# Questions at the interface of a minibinder and a DUF3937 protein

The target is a DUF3937 domain-containing protein from Bacillaceae, or possibly one domain of it. Its binding site is mostly helical, with both hydrophobic and polar stretches, and the binder is a 79-residue miniprotein that lays two helices against it.

Target sequence: MEKLSKVLFWGGIAYFVIIALTNLDSTFHLNATQYVPEGEDPDPLRITEVINDVVYPAYNALILIALSYITKCFSKEEA

Starting binder: SLYEEELRYYAKAFIKQIIKGPIKLVLAFFLIKKTGEPEKVILIIVAIHLIDAAKQQKEQQKHKKEMAEKRNEEAKEKN

Computed backbone of the complex, before any changes:
Amino acid sequence: MEKLSKVLFWGGIAYFVIIALTNLDSTFHLNATQYVPEGEDPDPLRITEVINDVVYPAYNALILIALSYITKCFSKEEA
Amino acid sequence: SLYEEELRYYAKAFIKQIIKGPIKLVLAFFLIKKTGEPEKVILIIVAIHLIDAAKQQKEQQKHKKEMAEKRNEEAKEKN
């Protein structure tokens, strides 16, 4: 139980970092490879996509961390 | 407009995921109390959560790519 709690906590942190960076890399790549008509400026990054790239995996990571905490609570009961 | 459609898409997807999270946490706590098997319950809930998260990640990355393609096609038509 203690080991599972630690795995879920650090797994949640790792999940957030990996997925957030993956999402941001995808957003930056699609923006960098956009077609720009001659004589026009590139479109800037869309703030809604950038926010979603981070917030969505942050929430999913928080659920894992909450499960880690629940696991820890029941680990203490065993003692 | 296209911007309003994107905002609605992200808001709807986020609300759907926000509702699922607390349900998973409540279900974990209830099942642990009822079954007395916290390790098995936590593993099952984590598996369900990770499957949901992977599905949503795939759908959102697909949506992002499709919208980027539409923007590029519209930009080419201006040329």

Every structure and outcome here reflects a computed view of the interface, and none comes from a laboratory measurement. Each design edits the running best, initially the starting binder.

## The target's central helix and its neighbours

Q: Is predicted binding impaired by G to R at position 21 together with A to L at position 53?

A: Yes, severely. Both small residues only graze the target. In their place, R21 lies against target Y59 and I63 and hydrogen bonds to N60, while L53 presses on target Y15 and N60. Binder I18 loses its backbone hydrogen bond to target Y59, and binder L25 leaves target I63 and A66. The added bulk may displace existing contacts, though neither edit can be blamed alone.

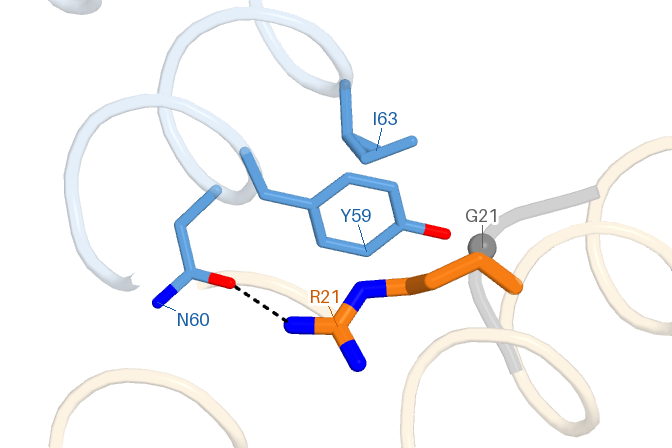
G to R at position 21, with the old side chain gray, the new one orange, and target Y59, N60 and I63 blue. Here and below, any dashes link polar atoms that lie close in one sampled model; some don't hold up in repeat predictions, and the text doesn't count them.

Q: Does R to Y at position 71 do anything to binding at all?

A: Yes, it is predicted to strengthen it. Binder R71 forms a salt bridge with target E49, but also sits against the positively charged target R46. Tyrosine keeps the packing on R46 without the charge, so relief from repulsion probably outweighs the lost salt bridge. This design becomes the running best, and Y71 carries forward.

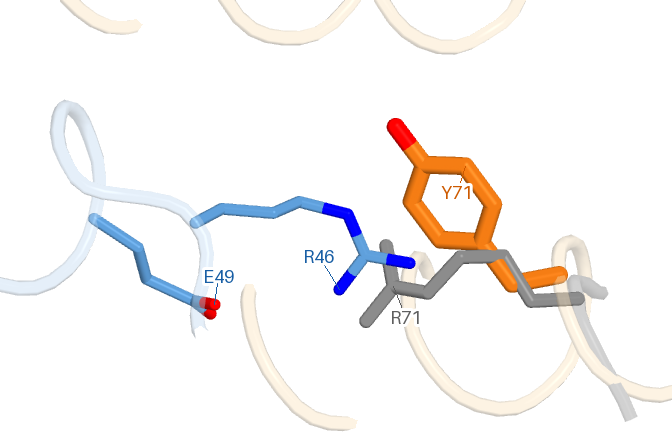
R to Y at position 71, beside target R46 and E49.

Q: Is the design with L to M at position 7, Y to M at position 10 and A to K at position 68 worse at binding than the running best?

A: Yes, far worse in the prediction. Binder positions 7 and 68 keep their respective partners, target T48 and L30. M10 keeps target N52 and gains a backbone hydrogen bond with Y56, but gives up E49. Losing the broad aromatic ring may matter, although the three edits cannot be separated.

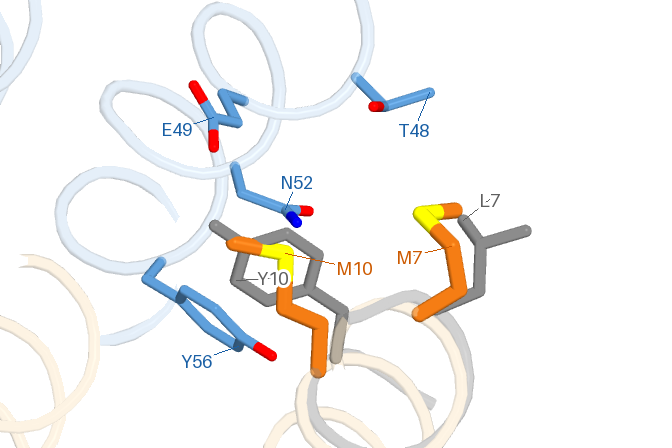
Y to M at position 10 and L to M at position 7, with target T48, E49, N52 and Y56.

Q: Which direction does the computed affinity move with A to Y at position 53?

A: Sharply downward. Alanine touches target Y15, whereas tyrosine also reaches I19, Y56, P57 and N60. Meanwhile, binder Q56 loses its hold on target Y56 and N60. As with the earlier leucine, the likely lesson is that this spot has little room: a residue can touch more of the target while crowding out its neighbours.

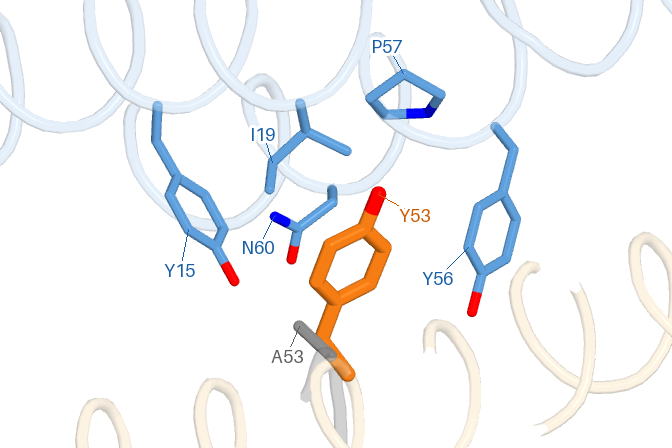
A to Y at position 53, among target Y15, I19, Y56, P57 and N60.

## The polar patch, the loop and the flanking helices

Q: What does Q to N at position 57 do to the interaction with the target?

A: It loosens the modelled interaction. Glutamine rests against target I19 and hydrogen bonds to both N23 and Y56, while asparagine keeps only the N23 bond. It offers the same amide on a chain one carbon shorter, apparently too short to bridge both partners.

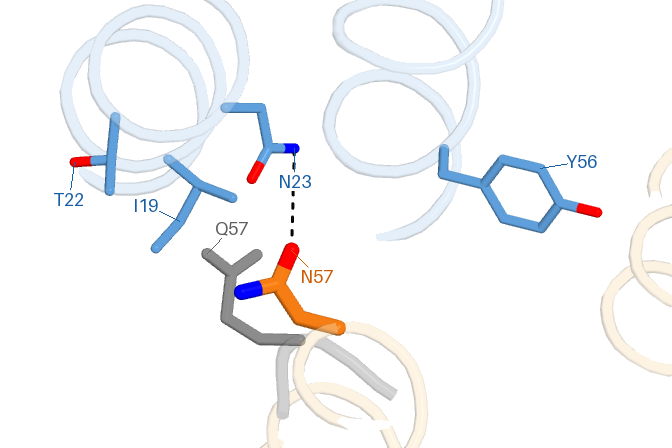
Q to N at position 57, with target I19, T22, N23 and Y56.

Q: Is binding impaired by Y to W at position 10, L to V at position 25 and A to Y at position 75?

A: Yes, the predicted loss is large. W10 trades target E49 for Y56, and Y75 meets the same target loop residues as alanine, Y35 and P37. Binder L25 nestles against target I63, A66 and L67, but the shorter valine merely brushes I70. That lost hydrophobic packing is one plausible contributor.

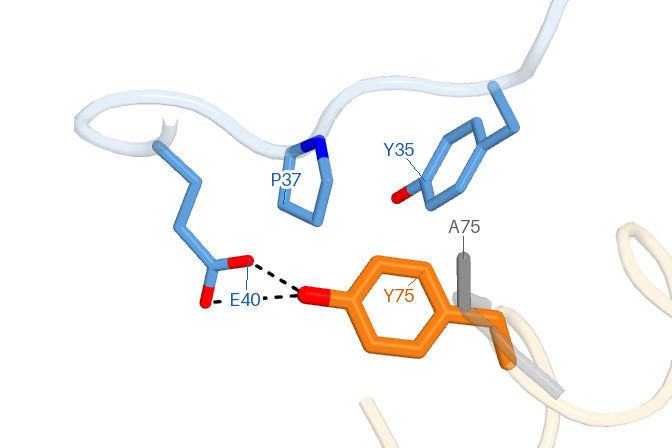
A to Y at position 75, near target Y35, P37 and E40.

Q: Does K to V at position 64 make any difference to binding?

A: Yes, it weakens predicted binding. Binder K64 forms a salt bridge with target D53 and hydrogen bonds to T27 and the backbone of N23, while lying along S26, L30 and E49. Valine only skims target T27 and L30. Both lysine's reach and its charged tip seem useful here.

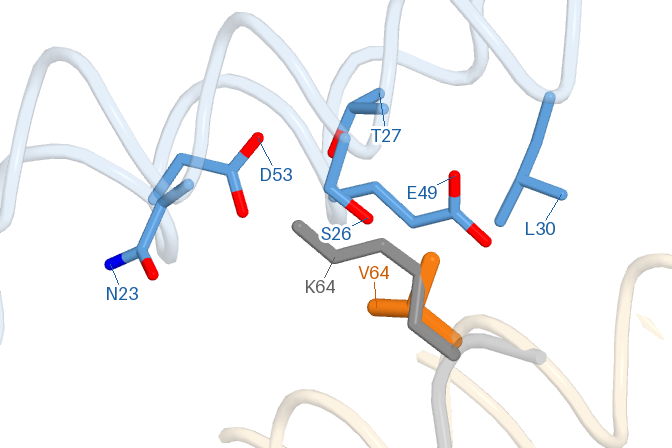
K to V at position 64, facing target N23, S26, T27, L30, E49 and D53.

Q: Does the design with F to T at position 29, K to E at position 64 and N to S at position 72 bind worse than the running best?

A: Yes, it is expected to bind far worse. T29 gives up phenylalanine's packing against target I70 and F74, and S72 loses the hydrogen bond to the backbone of target Y35. E64 still bonds to target T27, but puts a negative charge beside D53, turning attraction into repulsion. Any of the three could contribute.

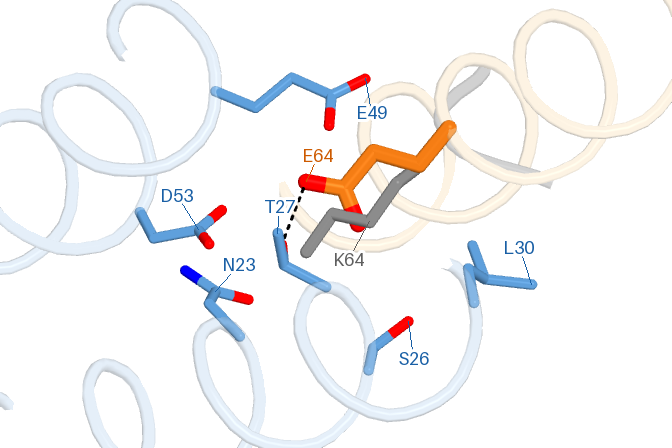
K to E at position 64, facing target N23, S26, T27, L30, E49 and D53.

Q: Which way does predicted affinity move with Y to F at position 10, L to R at position 25 and K to R at position 78?

A: Steeply downward. F10 loses contact with target E49, and R78 keeps the salt bridge to target E40 but leaves P37. R25 finds no stable partner, presumably because a charged group suits leucine's hydrophobic patch poorly. This echoes the valine design, although position 10 changes in both, so the cause remains uncertain.

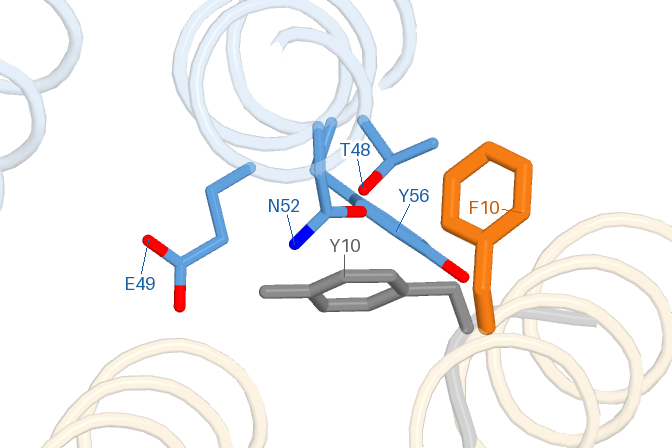
Y to F at position 10, with target T48, E49, N52 and Y56.

## The hydrophobic end and its margins

Q: What does I to A at position 23 do to the interaction?

A: Nothing notable; the modelled interaction holds. Neither residue makes lasting contact with the target from this spot on the first helix, which probably explains the tolerance. The running best keeps I23.

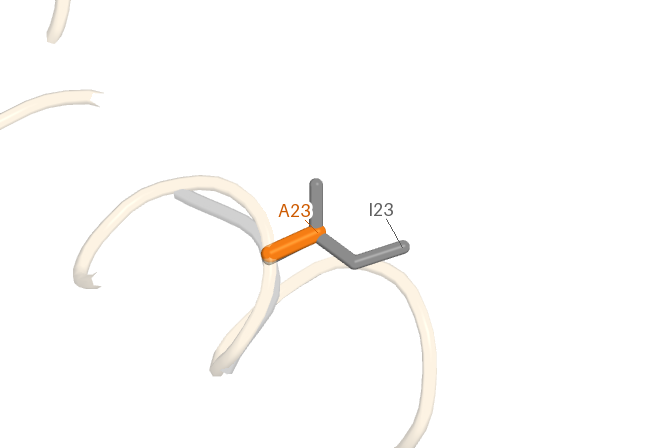
I to A at position 23, with no target residue close enough to draw.

Q: Is binding impaired by P to W at position 38?

A: Yes, predicted binding is impaired. Binder P38, early in the second helix, touches target M1 and F74. Tryptophan adds target T71, S75 and E78, but binder L25 comes away from target I63, and binder I42 from target L4. The large ring may wedge the neighbouring surfaces apart.

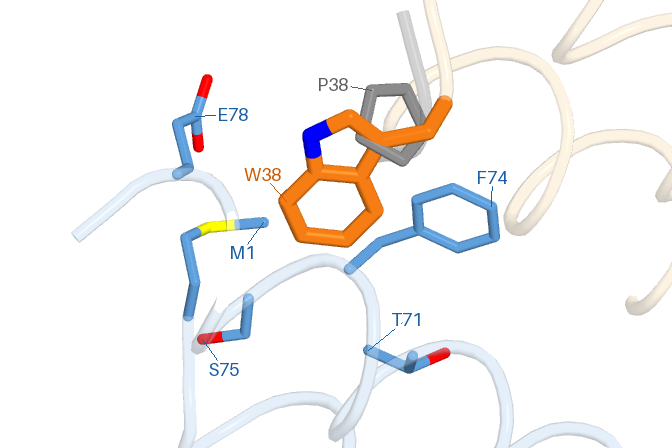
P to W at position 38, among target M1, T71, F74, S75 and E78.

Q: Do V to A at position 26 and L to K at position 43 do anything to binding?

A: Yes, together they are predicted to strengthen it. Position 26 has no persistent target contact before or after. K43 lies against target L4 as leucine does, plausibly using the hydrocarbon part of its chain. The contacts do not explain the gain. Both edits join the running best.

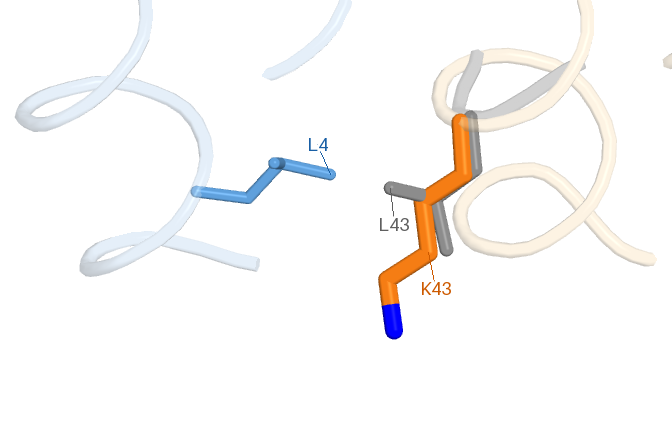
L to K at position 43, beside target L4.

Q: Is the design with P to Q at position 22, L to K at position 27 and P to V at position 38 worse at binding than the running best?

A: No, it is computed to be better. Where proline only grazes target Y59, Q22 hydrogen bonds to it. Position 27 stays off the interface, and V38 keeps target M1 and F74. Binder I18 regains its backbone bond with target Y59, and binder L25 returns to target I63. Replacing prolines, which lack a backbone NH, may also steady the helices. No single edit can claim the gain, and all three carry forward.

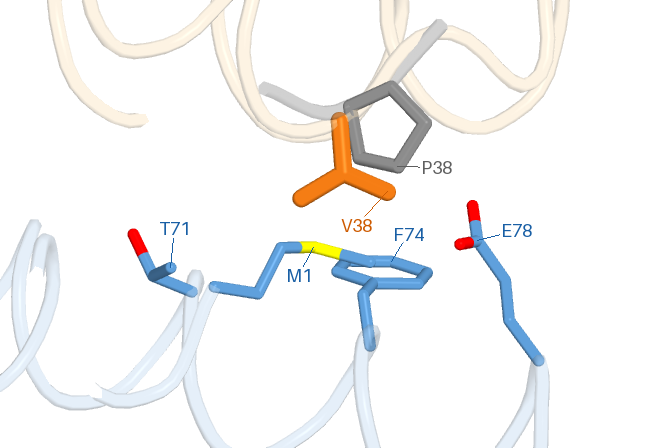
P to V at position 38, with target M1, T71, F74 and E78.

Q: Where does the expected affinity go with L to K at position 50?

A: Nowhere much; it stays about level. Leucine rests on target L64, while lysine has no settled partner, suggesting that this hydrophobic contact is dispensable. The running best retains L50.

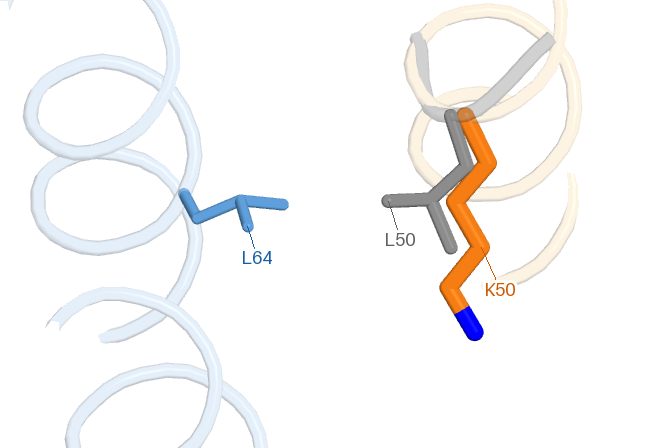
L to K at position 50, near target L64.

## Along the length of the interface

Q: What do V to I at position 38, I to L at position 42 and N to Q at position 72 do to the interaction?

A: They loosen it in the prediction. I38 adds contact with target E78, and L42 with target L67 and T71, but binder E39 leaves target L4. Q72 loses the hydrogen bond to the backbone of target Y35. Since the shorter serine loses it too, asparagine's length may suit that bond, though neither design isolates its value.

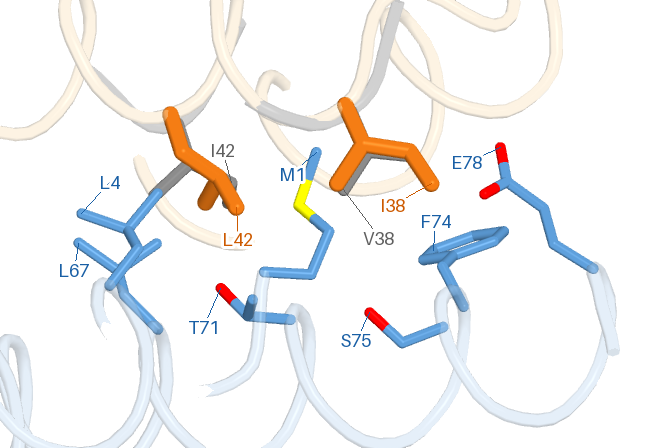
V to I at position 38 and I to L at position 42, with target residues including M1, L4, L67, T71, F74 and E78.

Q: Is binding impaired by Y to L at position 3, Q to W at position 60 and N to I at position 79?

A: Yes, modelled binding suffers. L3 loses tyrosine's contact with target T48, and I79 loses asparagine's hydrogen bond to target Y35. W60 spreads over target E49, N52 and Y56, exchanging a hydrogen bond to N52 for one to D53. Crowding there, lost contacts at the binder's ends, or both could be responsible.

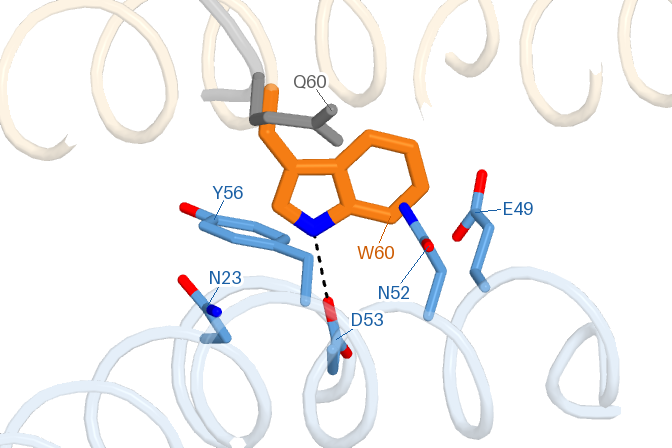
Q to W at position 60, among target N23, E49, N52, D53 and Y56.

## The whole interface

The best design combines P to Q at position 22, V to A at position 26, L to K at position 27, P to V at position 38, L to K at position 43 and R to Y at position 71. It is predicted to bind far better than the start, with a confidently modelled interface.

Final binder: SLYEEELRYYAKAFIKQIIKGQIKLAKAFFLIKKTGEVEKVIKIIVAIHLIDAAKQQKEQQKHKKEMAEKYNEEAKEKN

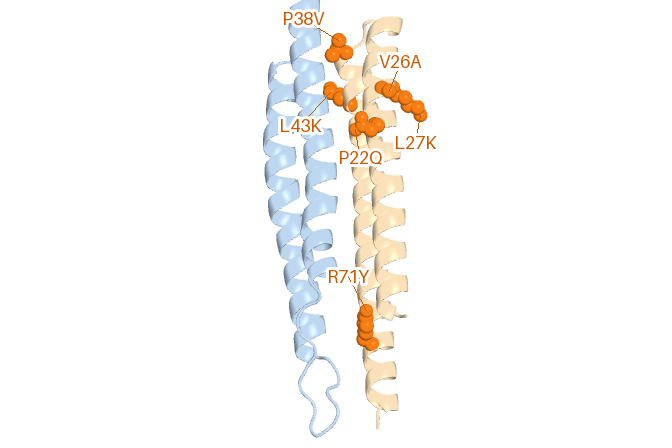
The final complex, with the target pale blue, the binder pale orange and the side chains that differ from the start as orange spheres.

The predictions favor a binder that matches the site's changing chemistry. At the hydrophobic end, binder L25 covers target I63, A66 and L67, while binder F29 and a compact V38 meet target F74. Toward the middle, binder Q22 bonds to target Y59, and binder Y10 lies against target E49 and N52. At the loop, binder N72 holds the backbone of target Y35. Support for these choices comes largely from combined edits.

Single edits give firmer guidance. They favor a small residue at binder position 53, glutamine's reach at 57, a long positive side chain at 64 facing target D53, and an uncharged aromatic at 71 beside target R46. The predictions disfavor bulk at 53 or 38, shortened side chains that break polar bridges, and like charges facing each other. New contacts appear to be worth little when they displace those already holding the interface together.